Side-chain replacements in a nanobody against an ATP-cone domain

The surface covered by this nanobody was a mostly helical patch on an ATP-cone domain-containing protein. Two separate stretches of the target chain formed it, offering small and hydrophobic side chains mixed with polar and charged ones.

Target sequence: MEQTKYVVKRRNHAHLYDERKVYGSAYAACYVVMLNHRACEKIANKVTKNITTLVHKKKTISSTEIFHHVIRELKKHNKNAAFMYETHRDIA

Starting nanobody: QVQLVESGGGLVQAGGSLRLSCAASERTGSIKVAGWFRQAPGKEREFVAAIKLSDGRTDYADSVKGRFTISRDNNKNTISLQMNSLKPEDTAVYYCAADFNDDSPRFDEGKFHWGQGTQVTVSS

Structure prediction before any mutation:
């Protein structure tokens, strides 16, 4: 099955979209606010799926746009995790 | 490596107040977020409060909102937790924690440094 490649722009550089970076950062934000590993996995999976769907609708997307979408998705699950995620700007 | 040292714990009666402090063993200009966590006997560690050091925004667990205040003393590189209206359920070991960003682009729980903890006991 063929996968569409998507480009993330950051600081005048373009990188391929890597959903694992979204997953890792969402998981870490949930872990830091003491959600158990099952909840961390569930939330990180849902956030990653929704962000990847959004990215696949575009040829390019900025890292800032991804950042804001991840914050919105995390708030749906846990506001403290969203706060922790927001303290770091350099995601995917 | 960086060490965080908590102080200010102790025994207090319900309704009372305590102020916890957390100092870094080394100076660092790269702290992005600092916070307080707690663990009661037989329970999992839980989030209490956090402060984003770049703009001073704060966040609290629902169980402490309105009673606890996290703050930063810029002159001493110290993070404090003012705890008012204390209840017996606030009894726990309180941990300071901070995320140091040394140009790493990714939030990573492995870079979250923890203090040794300070005991807070609230008697009825």
């Amino acid at each position: 099955m063929e996968q569409t490649k998507y480009v993330v722009k950051r600081r005048n550089h373009a990188h391929l979209y890597d959903e694992r970076k979204v997953y890792g950062s969402a998981y870490a934000a949930c872990y830091v606010v003491m959600l158990n590993h099952r909840a961390c996995e569930k939330i990180a999976n849902k956030v990653t799926k929704n962000i990847t769907t959004l990215v696949h609708k575009k040829k390019t997307i900025s890292s800032t746009e991804i950042f804001h979408h991840v914050i919105r998705e995390l708030k749906k699950h846990n506001k403290n995790a969203a706060f922790m995620y927001e303290t770091h700007r350099d995601i995917a | 490596q960086v060490q965080l040292v908590e102080s200010g714990g102790g025994l207090v009666q319900a309704g009372g107040s305590l102020r916890l402090s957390c100092a870094a063993s080394e100076r660092t200009g790269s702290i992005k977020v600092a916070g307080w966590f707690r663990q009661a006997p037989g329970k999992e560690r839980e989030f209490v409060a956090a402060i984003k050091l770049s703009d001073g925004r704060t966040d609290y667990a629902d169980s402490v909102k309105g009673r606890f205040t996290i703050s930063r003393d810029n002159n001493k590189n110290t993070i404090s937790l003012q705890m008012n209206s204390l209840k017996p359920e606030d009894t726990a070991v309180y941990y300071c924690a901070a995320d140091f960003n040394d140009d790493s682009p990714r939030f990573d729980e492995g870079k979250f440094h923890w203090g040794q903890g300070t005991q807070v006991t609230v008697s009825s």

Nothing was measured in a lab: the structures were computed, and each effect was judged from the predicted interface. Numbering runs sequentially along each chain, without an antibody numbering scheme. All replacements were in the binder, and each mutant was made from and compared with the best design so far, called the baseline.

A50G/D99N was predicted to be severely damaging. In CDR2, A50 had rested against target F83, while D99 in CDR3 had hydrogen-bonded to target H88. Glycine removed a methyl group and asparagine removed a charge. The model could not place this mutant reliably, so neither loss could be singled out.

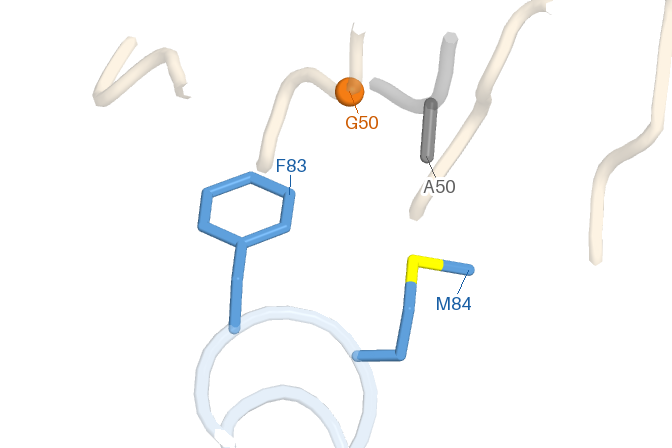
A50G beside target F83 and M84, with the old side chain gray, the new one orange and target residues blue. Here and below, any dashes link polar atoms that lie close in one sampled model; the text goes by what most predictions agree on, which may be fewer bonds.

With R106Y/G110F, both in CDR3, predicted affinity increased greatly. R106 had lain against target K21, whereas Y106 had no consistent contact in this model. G110 had no side chain to offer, but F110 reached target A28, A29, V32, M84 and H88. Binder F107 gave up target A29 and V32 and picked up S25 and Y85, while binder E109 lost target A28. A second aromatic ring on this largely nonpolar patch was the likely benefit, although removing an arginine beside a lysine may also have helped. Both replacements entered the baseline.

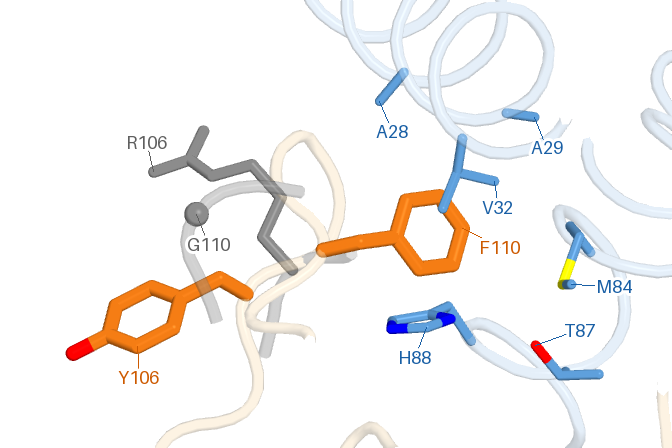
G110F and R106Y with target A28, A29, V32, M84, T87 and H88, the old binder laid onto the new pose.

I51A/S54G, in CDR2, was expected to be a much weaker binder. Position 51 only grazed target F83 before and after, and position 54 had no stable contact either way, so the contacts did not explain the result. Isoleucine at this position usually points into the nanobody core, and trimming it might have loosened the loop.

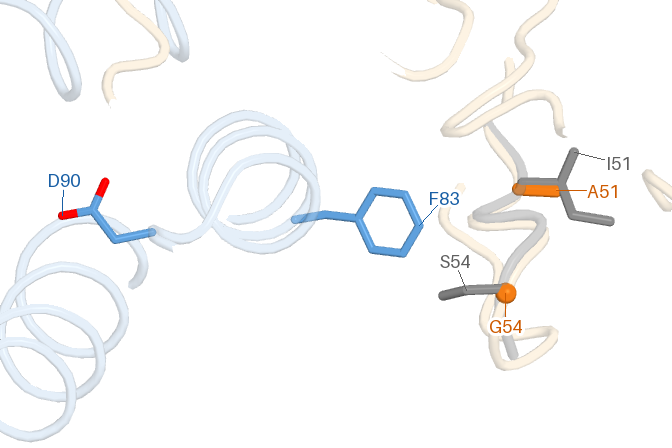
I51A and S54G, shown with target F83 and D90.

Predicted affinity increased with P105G/F112M. In CDR3, G105 brushed target I91 where proline had made no lasting contact, and M112 lay against target V32 as phenylalanine had. Binder N101 gained contact with target H88, while binder F47 lost target M84. A freer backbone and a more pliable hydrophobic side chain may have let the loop settle better, but their contributions could not be separated. This mutant became the baseline, in which binder Y106 also lay against target K21.

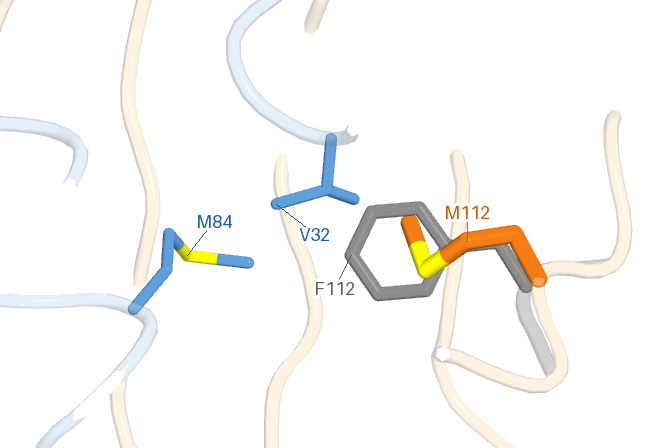
F112M with target V32 and M84.

For K52R/F107Y, predicted affinity decreased sharply. R52 in CDR2 kept the lysine's contact with target T87 and added a salt bridge to target E86. However, Y107 lost the phenylalanine's packing against target S25, A28 and H88, and binder N101 came away from H88. The added hydroxyl may have fitted poorly in that space, and the new salt bridge did not rescue the pair.

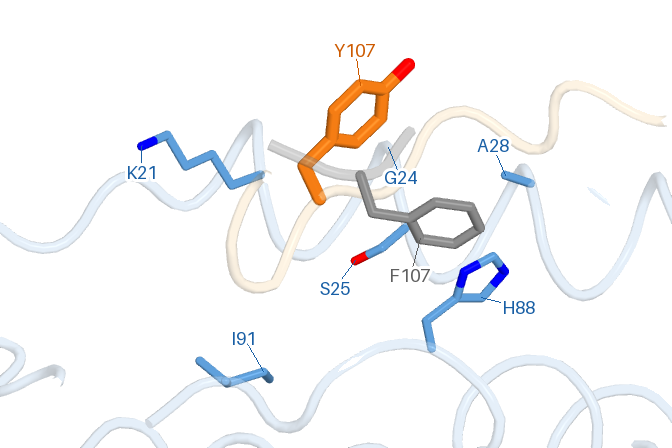
F107Y with target K21, G24, S25, A28, H88 and I91.

F107Y/K111D was expected to be a weaker binder. Y107 again left the phenylalanine's site and only skimmed target K21 and G24, while position 111 had no consistent contact with either charge. Binder K52 gained target F83 and a salt bridge to E86, but binder D99 and N101 both lost target H88. This again suggested that tyrosine unsettled CDR3 around the histidine.

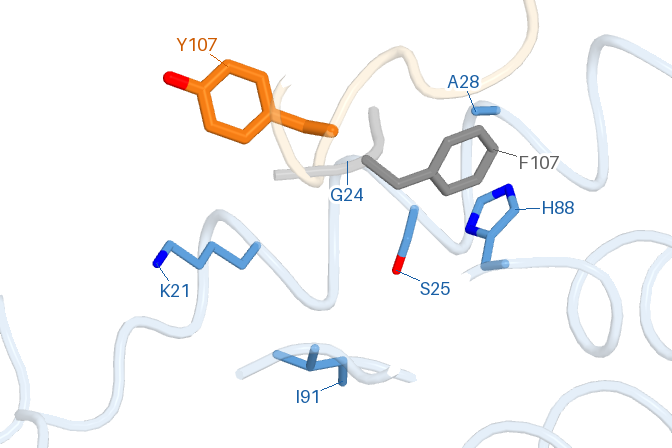
F107Y among target K21, G24, S25, A28, H88 and I91.

S104D/F107Y was predicted to be highly damaging. S104 in CDR3 had made no steady contact, and aspartate added charge to an already acidic loop. No reliable complex emerged, so new contacts could not be read. Tyrosine at 107 had now accompanied a decrease with three different partners, making it the leading suspect, though it was never tried alone.

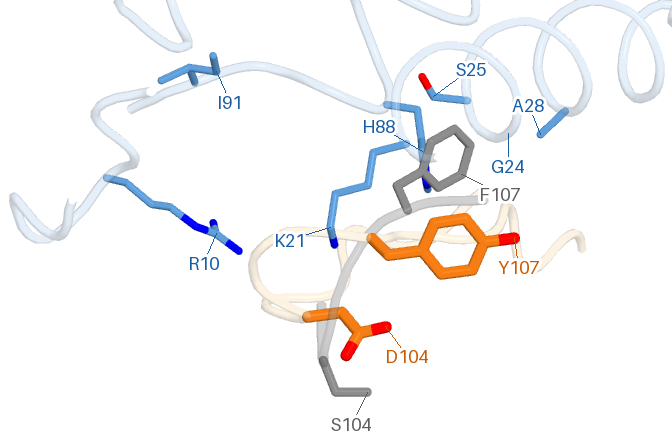
F107Y and S104D with target R10, K21, G24, S25, A28, H88 and I91.

K52R/D103Y brought a large decrease in predicted affinity. R52 again bridged to target E86 and touched T87, and binder D99 gained packing against target H88. In CDR3, Y103 lost the aspartate's faint contact with target I91. These small changes hardly accounted for the drop. Either arginine carried a hidden cost, or D103 had helped shape its loop.

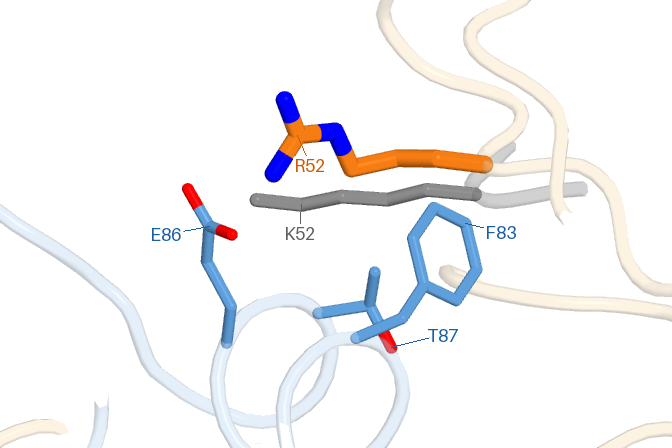
K52R with target F83, E86 and T87.

R57Y/F110Y was expected to bind far more weakly. R57 in CDR2 had formed a salt bridge with target E86, which neutral tyrosine could not reproduce. At 110, the replacement added a hydroxyl to a ring seated against target A28, V32, M84 and H88, where burying a polar group could be costly. The mutant's placement was uncertain, and either change could have been responsible.

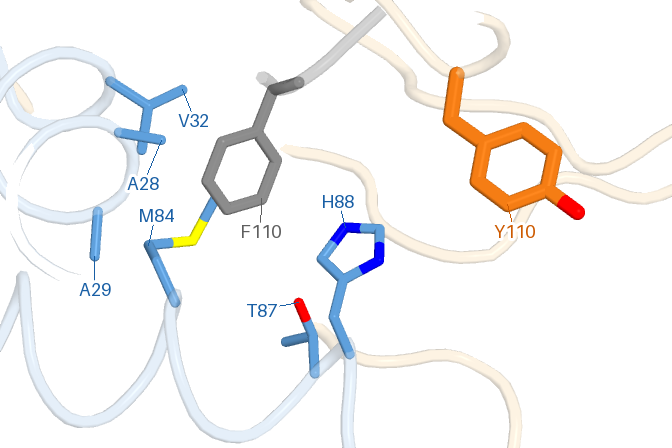
F110Y with target A28, A29, V32, M84, T87 and H88, the mutant laid onto the earlier design's pose.

Predicted affinity fell steeply with D99E/F110E. Glutamate at 99 kept the charge but lengthened the side chain that had hydrogen-bonded to target H88. At 110, it put a carboxylate in place of the ring on target A28, V32 and M84. The model found no dependable pose, plausibly because that nonpolar surface offered little to compensate a buried charge.

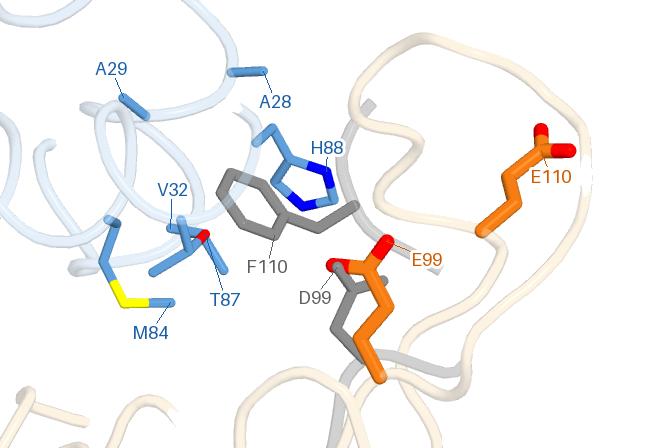
F110E and D99E with target A28, A29, V32, M84, T87 and H88, the mutant laid onto the earlier design's pose.

A50G/D99F was predicted to be very damaging. Glycine again removed the methyl that had met target F83, and phenylalanine could not supply the aspartate's hydrogen bond to target H88. The complex could not be modelled with confidence. Since A50G recurred here, this result did not establish how much position 99 mattered by itself.

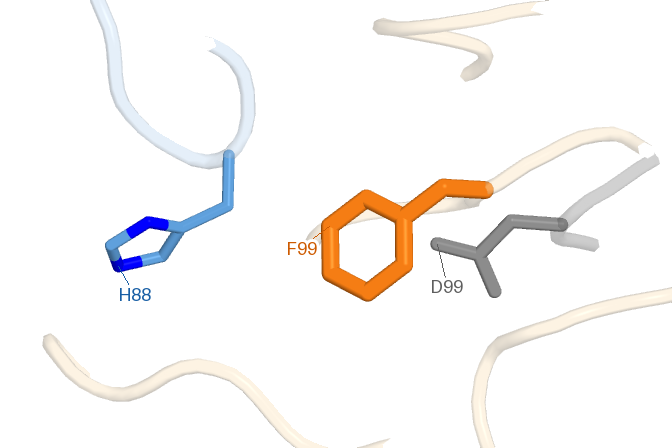
D99F beside target H88.

R57W/Y106E was expected to be a far weaker binder. Tryptophan removed the positive partner of target E86, and glutamate replaced the ring lying against target K21. An acid near that lysine might in principle have formed a salt bridge, but there was no trustworthy pose in which to check.

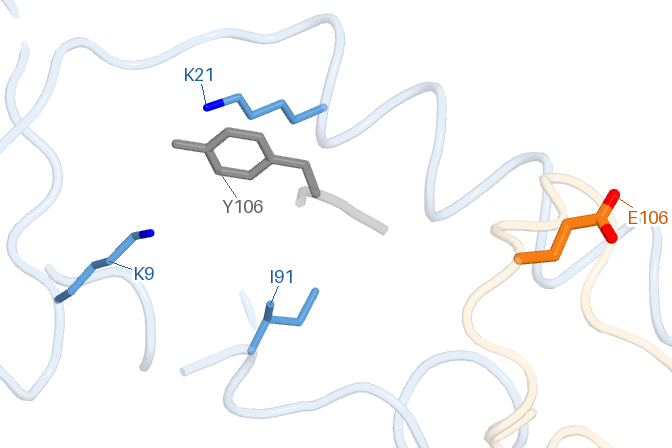
Y106E with target K9, K21 and I91, the mutant laid onto the earlier design's pose.

With R57Y/F107M, predicted affinity dropped heavily and the binder's position became uncertain. The mutant gave up the charge that paired with target E86 and swapped the rigid ring on target S25, A28 and H88 for a flexible chain. Every aromatic replacement of R57 had fared badly, consistent with a need for the salt bridge, though each came with another change.

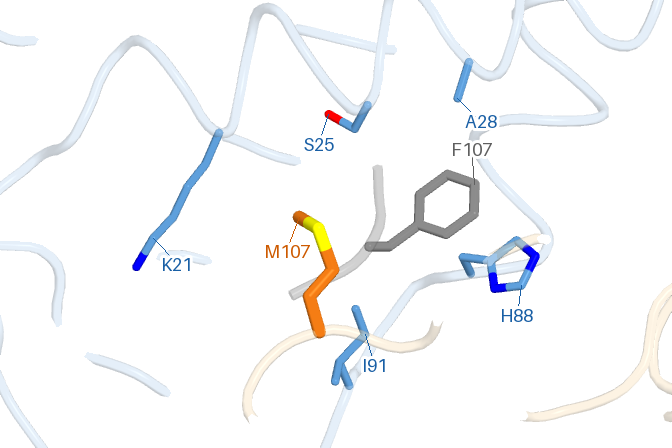
F107M with target K21, S25, A28, H88 and I91, the mutant laid onto the earlier design's pose.

Y106W/M112V was predicted to be strongly damaging. Tryptophan enlarged the ring beside target K21, while valine shortened the side chain touching target V32. Both phenylalanine and methionine had reached V32, so a short, branched residue may have fallen short. Without a credible pose, crowding at 106 remained just as possible.

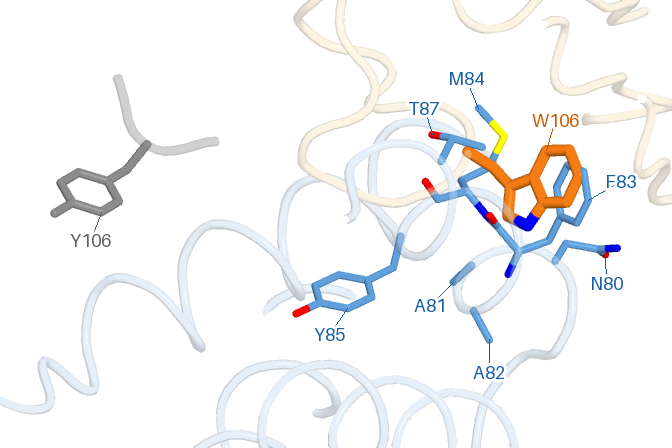
Y106W with target N80, A81, A82, F83, M84, Y85 and T87, the mutant laid onto the earlier design's pose.

T58S/E109T was predicted to be tolerated, with affinity essentially unchanged. Position 58 in CDR2 grazed target F83 with either residue, and position 109 traded a faint contact with target A28 for one with H88. Binder F107 moved from target S25 and A28 toward K21, and binder D108 gained target H88 as N101 lost it. The two replaced side chains appeared peripheral, and CDR3 evidently had some room to rearrange. The baseline was kept.

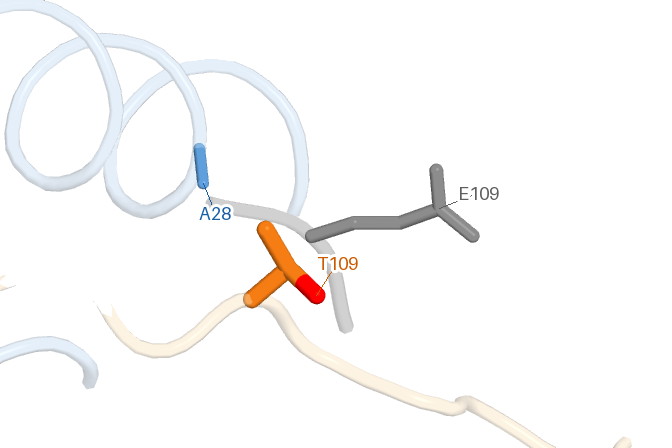
E109T beside target A28.

D59L/Y106G produced a major decrease in predicted affinity. D59 in CDR2 had made a salt bridge to target K79, a hydrogen bond to N80 and a contact with F83. Leucine could offer neither polar interaction, and glycine removed the ring beside target K21. The model gave no firm placement, so the cost could not be divided between them.

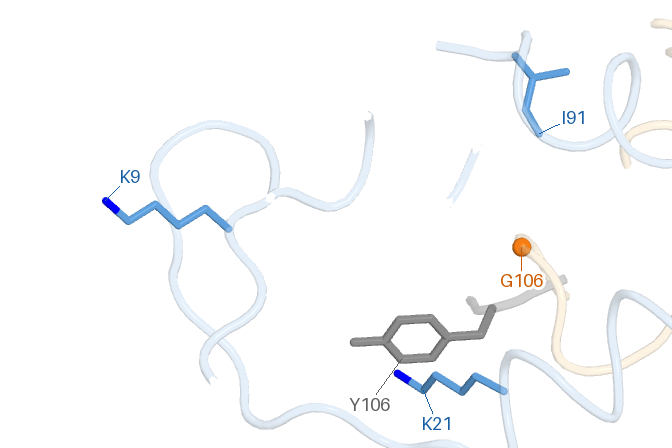
Y106G with target K9, K21 and I91.

D99N/F107M was expected to bind much more weakly. M107 still touched target S25 and H88, exchanging A28 for A29, but N99 lost the hydrogen bond to H88, and binder N101 lost its contact there too. Because methionine kept much of the packing, the disrupted contacts with the histidine seemed the likelier cause, though the ring's shape may also have mattered.

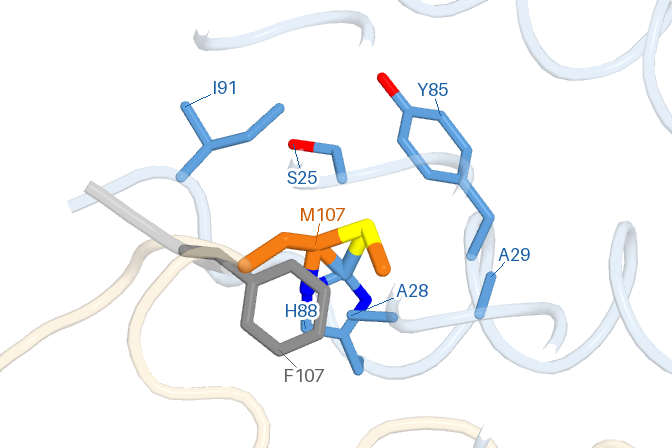
F107M with target S25, A28, A29, Y85, H88 and I91.

A50L/T58L was predicted to be deeply damaging. Both CDR2 positions had been near target F83, A50 directly against it and T58 only marginally. No convincing complex was obtained, perhaps because the leucines crowded the ring. Together with the glycine mutants, this hinted that alanine was a close fit at 50.

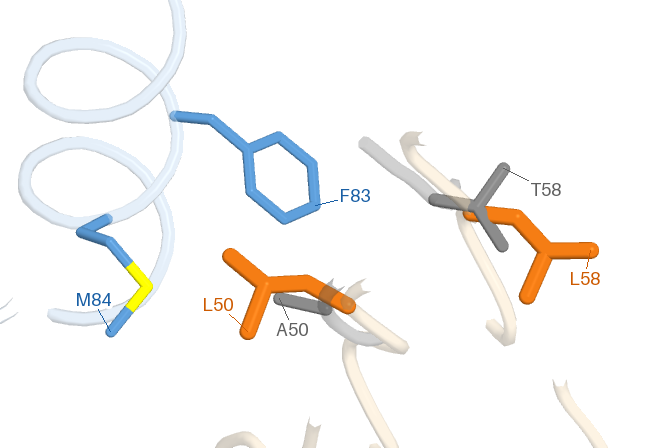
A50L and T58L with target F83 and M84.

The best design overall carried P105G/R106Y/G110F/F112M. It had a confidently modelled interface and was expected to be a much stronger binder than the starting nanobody.

Final nanobody: QVQLVESGGGLVQAGGSLRLSCAASERTGSIKVAGWFRQAPGKEREFVAAIKLSDGRTDYADSVKGRFTISRDNNKNTISLQMNSLKPEDTAVYYCAADFNDDSGYFDEFKMHWGQGTQVTVSS

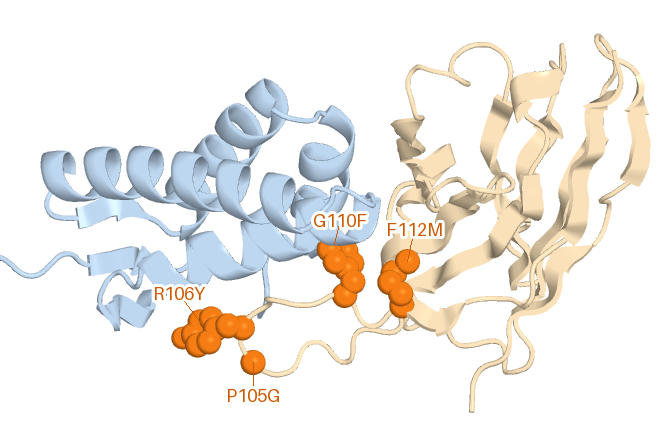
The final complex, with the target pale blue, the binder pale orange and side chains that differ from the start as orange spheres.

For this target, the predictions favored hydrophobic CDR3 side chains across A28, V32, M84 and H88. On the binder, that meant phenylalanine at 110, phenylalanine at 107 reaching target S25, and methionine at 112 on target V32, with tyrosine at 106 beside target K21. Binder framework residues F37, R45 and W114 covered target M34, though they were never varied.

Around that patch, the predictions favored keeping the binder's polar partners: D99 for target H88, R57 for target E86, and D59 for target K79 and N80, along with a small alanine at 50 against target F83. They argued against hydroxyls or charge at binder positions 107 and 110, giving up those polar partners, resizing 50, trimming 51 or 112, and counting on an extra salt bridge from 52. Since every mutant carried two replacements, these preferences for individual positions remained inferences.